Biochemist: The target is a ComEA family DNA-binding protein from Fusobacterium.

Target sequence: MSFLSFSLETEYKVIYSDNNFGKLDINKVTQEEMLKAGVAPSYVSKIINFRDIKGGIESIEELDRINGIGKKTCEKLEKYFFIKENYQINPLEINKADETTLVYYGFSKKEIKSILKYREENRRIDGNIQLKKLISQKNYEKYKDLIKYDIF

Starting binder: MVTREELERDYNREQLIEMRQALLENYQNFQAGMERRGNSPRPREFMEEYRREFLEKYAFLQKLIERKAQ

Structure prediction before any mutation:
Amino acid sequence: MSFLSFSLETEYKVIYSDNNFGKLDINKVTQEEMLKAGVAPSYVSKIINFRDIKGGIESIEELDRINGIGKKTCEKLEKYFFIKENYQINPLEINKADETTLVYYGFSKKEIKSILKYREENRRIDGNIQLKKLISQKNYEKYKDLIKYDIF
Amino acid sequence: MVTREELERDYNREQLIEMRQALLENYQNFQAGMERRGNSPRPREFMEEYRREFLEKYAFLQKLIERKAQ
């Protein structure tokens, strides 16, 4: 067994991590560190808020969910940041979450409308059975173990 | 959000029993999900708070259900 074939997955992960030399861990970086690196102050505050709400940024592309940050800005921000795979996504309080929080978690406009309309009409989503009917299978599988319902 | 006052005033015994069951199922499902994700300082601290909230809410519903049986 060659070193390349035996350790392909391990070597890939190590090389990927080392290739981020000079970049900031977006999930750990402080506001001051981002400012010193030259990130515009308006983006610094938006990144911190997004991280506080969702708990973990899974890709730089996700930042385009933030009002005032589009796809082109995300491409520019890529030079500053990397994602270290040790982040945690916050549990989601589905019956208390506002539209902004749902956008940040990556729900589509259709899914958000479905969630908010159901909550308005029924006071609450009672559990996983109801949630599964309101969102895509992909998002259900991703988040089903992170949802706190707080039915009262 | 449904308030505790509304639960006392507007919910009958059967509805409260259904709500108690939903509360239990949601807690059990979440606890199982966190166990599959492994140990982490944030999930563990969150689970400790959630367990305390669950026990208090479960006891509230149980007492209310018993009062409506009398």

Structural biologist: Every structure and binding effect here is a computational prediction, not a measurement.

Biochemist: The first trial makes the binder replacements R4V, F46V and Y50N. R4 rests on target F152, F46 on target P91 and K148, and Y50 on K148. Does the variant lose affinity?

Structural biologist: Yes, a large loss is predicted, so the start remains the running best. All three shorter side chains only graze the target. Lost packing is the likely cause, though no single replacement can be blamed.

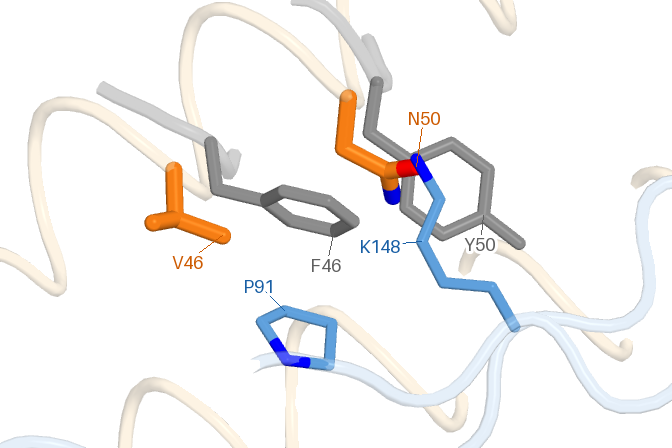
F46V and Y50N near target P91 and K148, with old side chains gray, new ones orange and target residues blue. These views use one predicted model apiece and draw its polar contacts as dashes; the text goes by what most predictions agree on, which may be fewer bonds.

Biochemist: Next come L23W, N26Y and Y50W. L23 meets target I151 and F152, N26 touches target Y149 and hydrogen-bonds to the D126 backbone, and Y50 meets K148. Do these disrupt association?

Structural biologist: Yes, severely in the prediction, and they are dropped. No reliable bound arrangement emerges, so crowding by the larger rings is only a guess.

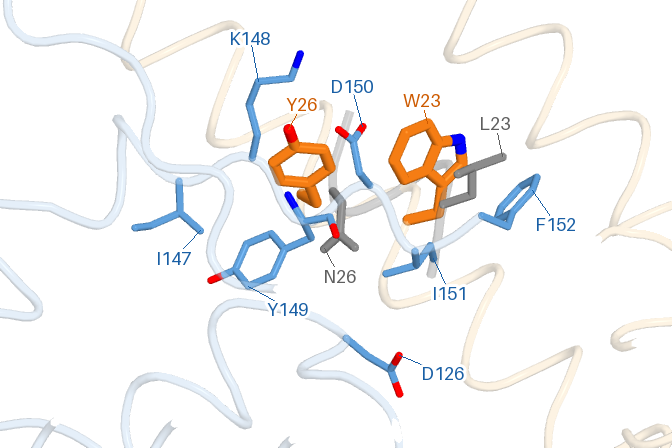
N26Y and L23W beside target D126 and I147 through F152.

Biochemist: Are V2S, L7Y and P43H likely to make the binder stickier? V2 touches target R123, L7 touches F152, and P43 brushes target Q88.

Structural biologist: No, it is predicted to be far less sticky, and none is kept. Y7 and H43 hydrogen-bond to the target backbone at I151 and I89, but S2 loses steady contact and Y7 leaves F152. The polar gains apparently cannot replace that packing.

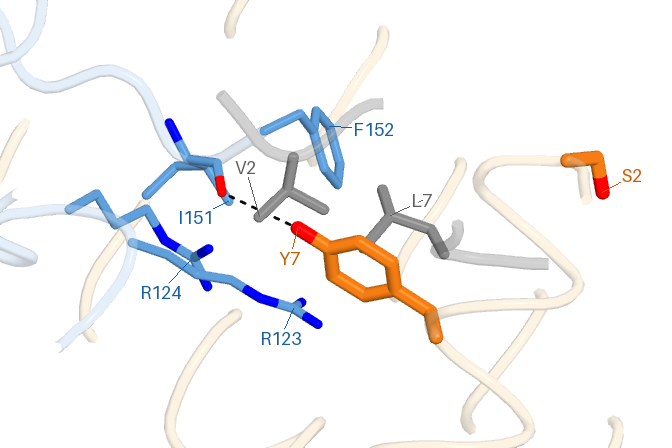
L7Y and V2S near target R123, R124, I151 and F152.

Biochemist: M19 contacts target I151 and F152, E53 forms a salt bridge with K148, and F60 contacts F152. With M19N, E53D and F60M, does the binder retain less affinity than the running best?

Structural biologist: Yes, far less is predicted, so the start stands. The binder cannot be placed with confidence. A polar asparagine against hydrophobic residues is one suspect, but the contacts offer no answer.

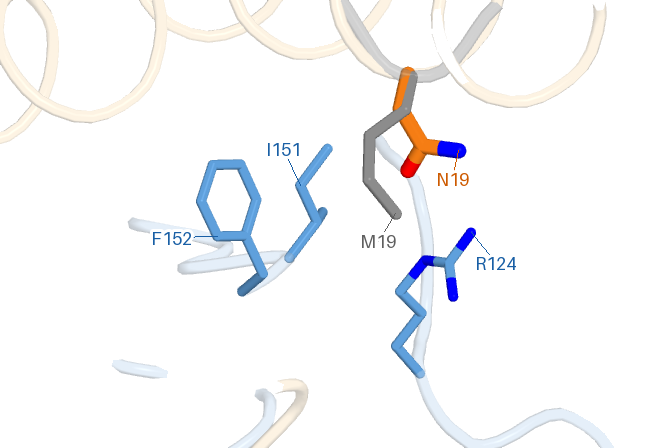
M19N laid onto the earlier design's pose, near target R124, I151 and F152.

Biochemist: Now R4W, F30M and S40Q. R4 meets F152, F30 sits against target P91, D145, L146 and I147, and S40 skims Q88. Is affinity lost?

Structural biologist: Yes, the computed loss is large, and they are discarded. W4 keeps F152 and Q40 reaches target N86 through Q88, but M30 touches only L146 and K148, and binder E6 loses its salt bridge to R123. Losing the ring at 30 may contribute.

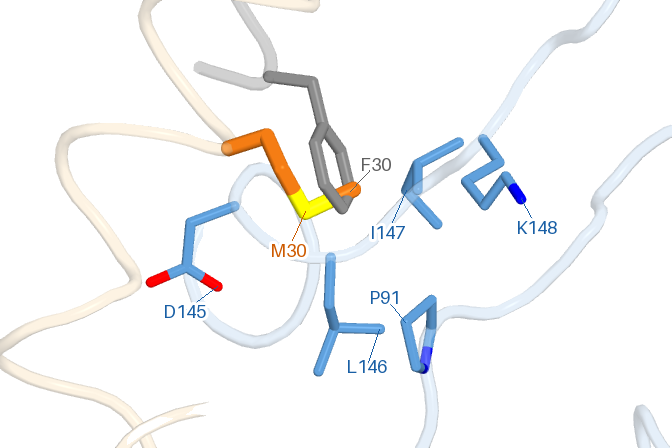
F30M beside target P91 and D145 through K148.

Biochemist: Does F46W alone disrupt association? F46 lies against P91 and K148.

Structural biologist: No, predicted association is promoted, and this becomes the running best. W46 spreads over target Q88, N90 and P91, while binder F30 picks up K148. The broader ring probably covers this loop more fully.

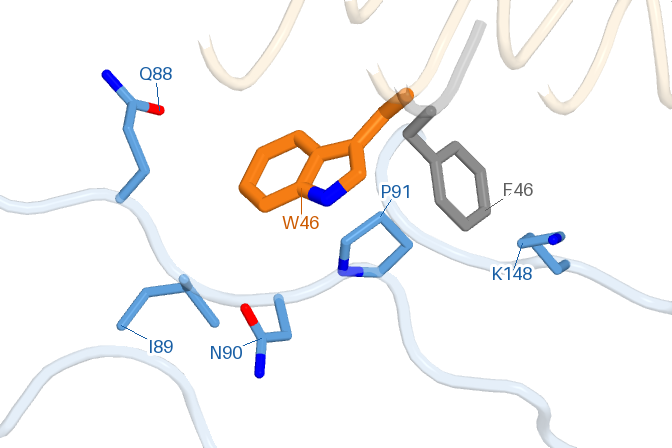
F46W with target Q88 through P91, and K148.

Biochemist: Binder Y11 hydrogen-bonds to target R124. Is Y11F likely to make it stickier?

Structural biologist: No, predicted binding is about unchanged, and Y11 stays. Without the hydroxyl, F11 only brushes R124, which binder M19 now contacts. That hydrogen bond seems dispensable.

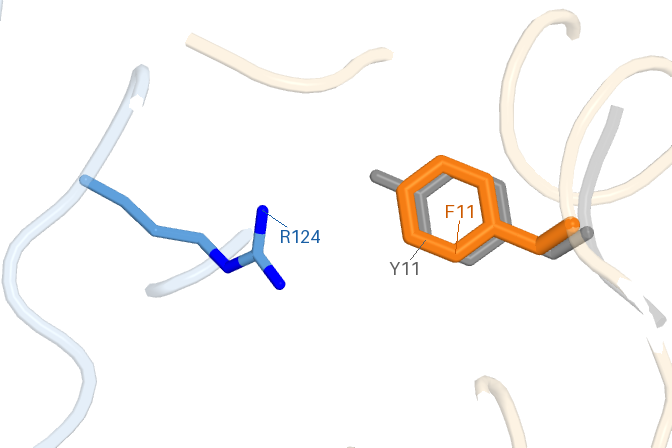
Y11F beside target R124.

Biochemist: Next are V2I, R13L and R42K. V2 now only grazes target R123, R124, I151 and F152, R13 has no lasting contact, and R42 skims Q88. Does this variant retain less affinity?

Structural biologist: No, it is predicted to hold more, and all three enter the running best. I2 settles against R124 and K42 against Q88, while L13 stays clear of the target. Closer packing may explain the gain, which comes despite losing Y11's hydrogen bond.

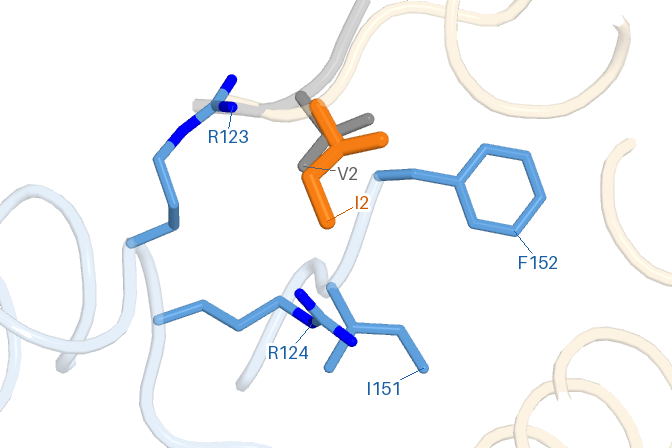
V2I near target R123, R124, I151 and F152.

Biochemist: What about M19I, Q31M and Y50F? M19 touches I151 and F152, Q31 has no regular partner, and Y50 touches K148. Is affinity lost?

Structural biologist: No, computed affinity is roughly preserved, and the running best stays. F50 keeps K148, I19 keeps only F152, and M31 finds no partner. Binder N26 switches its hydrogen bonding from the D126 backbone to that of I147 and Y149. Gains and losses may cancel.

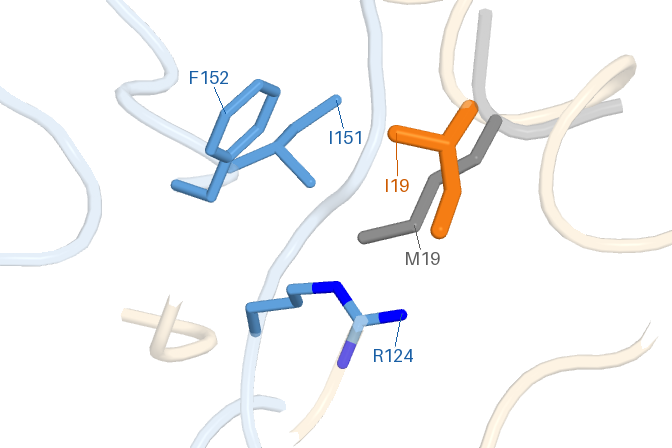
M19I near target R124, I151 and F152.

Biochemist: Q31M and Y50F now come with P43V instead, and P43 currently rests on Q88. Is association disrupted?

Structural biologist: No, modelled association improves, making this the running best. V43 keeps Q88, F50 keeps K148, N26 makes the same switch, and binder N29 meets target D145. The difference from the previous trial points to gaining V43, keeping M19, or both.

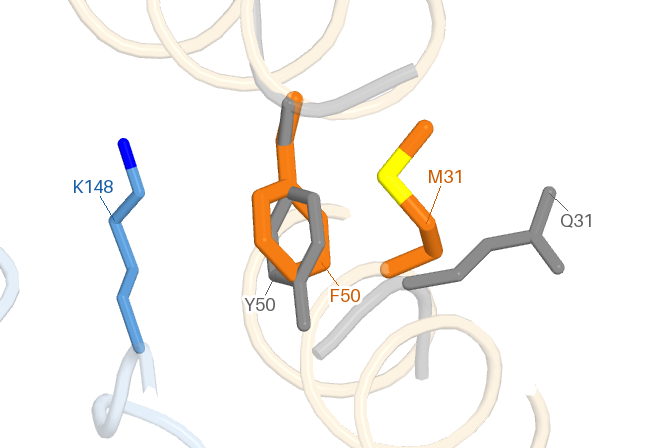
Y50F and Q31M, shown with target K148.

Biochemist: Are L7M, A22K and N26L likely to make it stickier? L7 meets F152, A22 grazes D126 and I151, and N26 bonds to the I147 and Y149 backbone.

Structural biologist: No, it is expected to be far less sticky, so they are dropped. M7 keeps F152 and K22 bonds to the D126 backbone. L26 touches Y149 and I151, but its side chain cannot hydrogen-bond, which plausibly leaves target backbone groups unsatisfied.

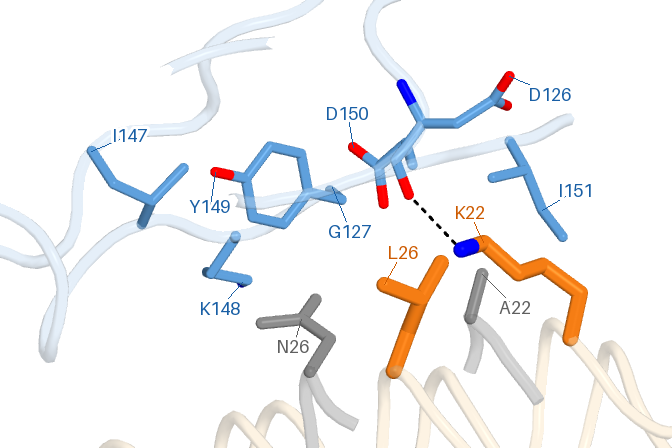
N26L and A22K near target D126, G127 and I147 through I151.

Biochemist: R36 forms a salt bridge with D145, F50 contacts K148, and L61 contacts F152. With R36A, F50Y and L61I, is less affinity retained than in the running best?

Structural biologist: Yes, less is predicted, and none is kept. Y50 and I61 keep their partners, but A36 loses the salt bridge and N26 returns to D126. Either change could contribute.

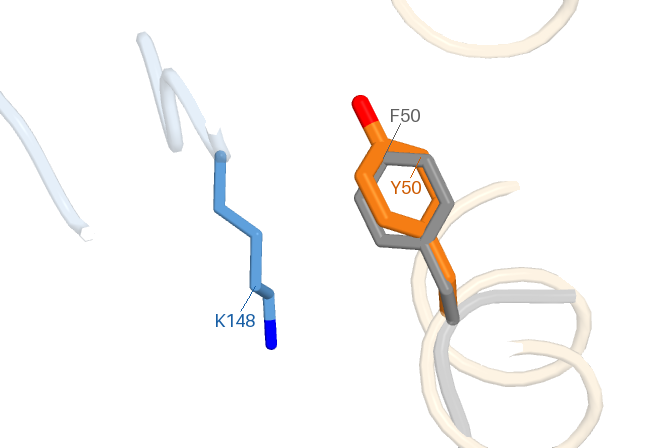
F50Y beside target K148.

Biochemist: Binder F30 now nestles against P91, L146 and K148. Does the F30A variant lose affinity?

Structural biologist: Yes, the predicted loss is large, so F30 stays. A30 merely brushes D145, N26 returns to D126, and N29 loses a hydrogen bond to the target's K144 backbone. The ring seems both to fill this site and to position its neighbors.

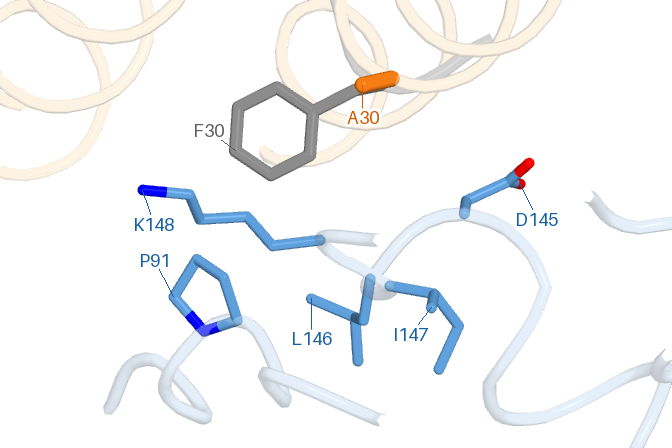
F30A beside target P91 and D145 through K148.

Biochemist: W46 covers Q88, N90 and P91. Does W46R disrupt association?

Structural biologist: Yes, predicted association weakens, and W46 stays. R46 keeps P91 and hydrogen-bonds to N90 and the I89 backbone, but binder E53 loses its salt bridge with K148. A broad ring appears to suit this loop better than a flexible, charged chain.

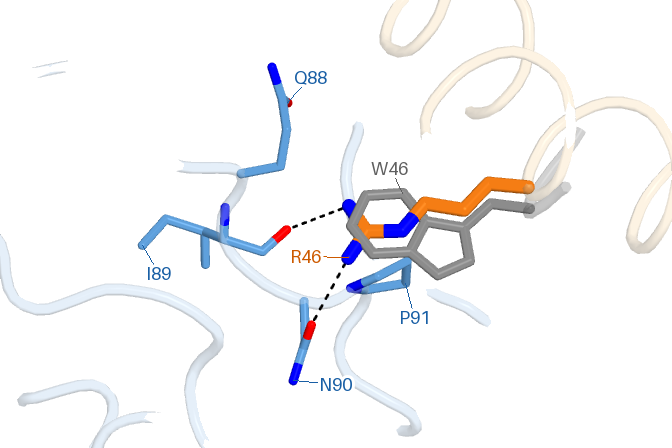
W46R beside target Q88 through P91.

Biochemist: Are R4A, N26G and N29G likely to make it stickier? R4 meets F152, N26 bonds to the I147 and Y149 backbone, and N29 bonds to the K144 backbone and touches D145.

Structural biologist: No, the prediction is far less sticky, and the running best stands. A4 and G29 lose steady contact, and G26 only skims Y149. Besides removing hydrogen bonds, the glycines may destabilize the binder's second helix.

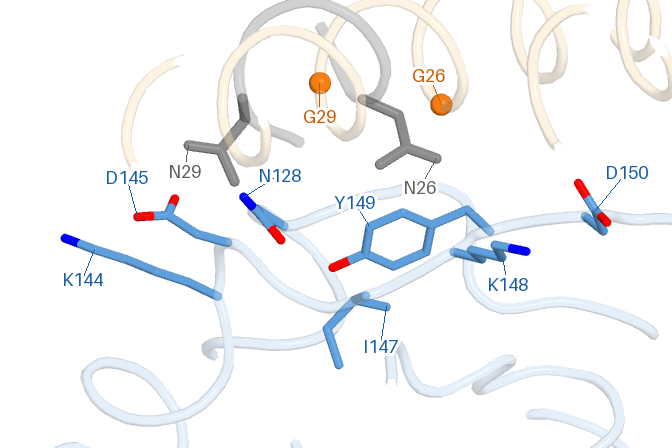
N26G and N29G near target N128, K144, D145 and I147 through D150.

Biochemist: F30H puts a different ring against P91, L146 and K148. Does this variant retain less affinity than the running best?

Structural biologist: Yes, far less is predicted, and F30 stays. H30 keeps only K148, and the hydrogen bonds of N26 and N29 change as they do with alanine. Histidine is probably too small and polar for P91 and L146.

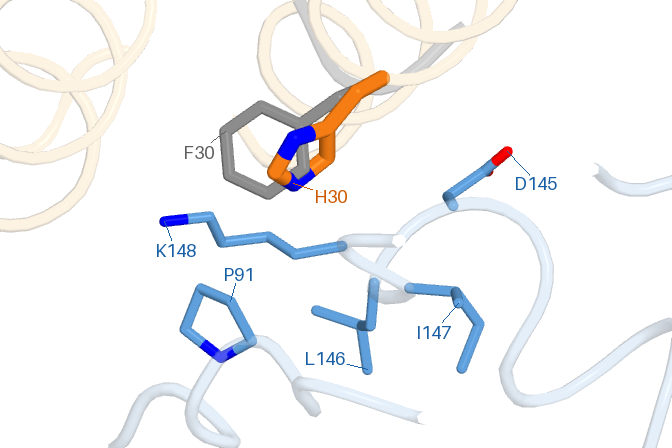
F30H beside target P91 and D145 through K148.

Biochemist: Which design is best overall?

Structural biologist: The one carrying V2I, R13L, Q31M, R42K, P43V, F46W and Y50F. Its modelled interface is confident, and it is predicted to bind far better than the start.

Final binder: MITREELERDYNLEQLIEMRQALLENYQNFMAGMERRGNSPKVREWMEEFRREFLEKYAFLQKLIERKAQ

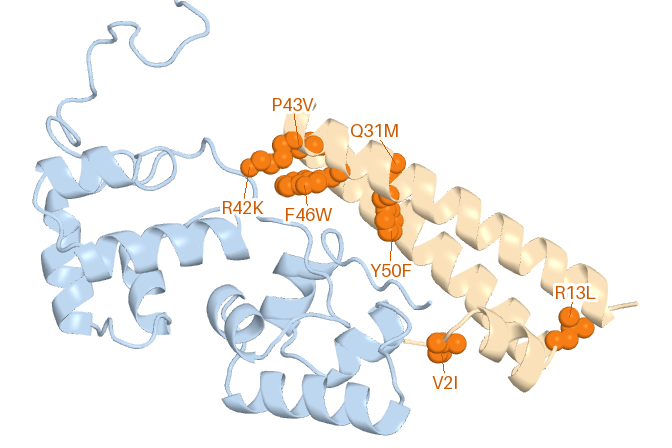
The final complex, with the target pale blue, the binder pale orange and side chains that differ from the start as orange spheres.

Biochemist: What does this target want from a binder?

Structural biologist: The predictions favor broad, mostly hydrophobic cover of its loops. Single replacements give the clearest evidence: phenylalanine at binder position 30, against target P91, L146 and K148, and tryptophan at 46, over target Q88, N90 and P91. Y11's hydroxyl appears optional.

The rest is less certain because it comes from combined replacements and modelled contacts. Binder L7, M19, L23, F60 and L61 give the target's I151 and F152 nonpolar surroundings, with R4 and K57 alongside. Binder I2, V43 and F50 suit target R124, Q88 and K148, respectively. Asparagines at 26 and 29 hydrogen-bond to target backbone, while binder E6, R36 and E53 pair with target R123, D145 and K148.

The predictions argue against shrinking the rings at 30 and 46 or making them more polar, and every combination that replaces N26 fares far worse. Avoid trading packing for extra hydrogen bonds, which repeatedly fail to make up the loss in predicted affinity.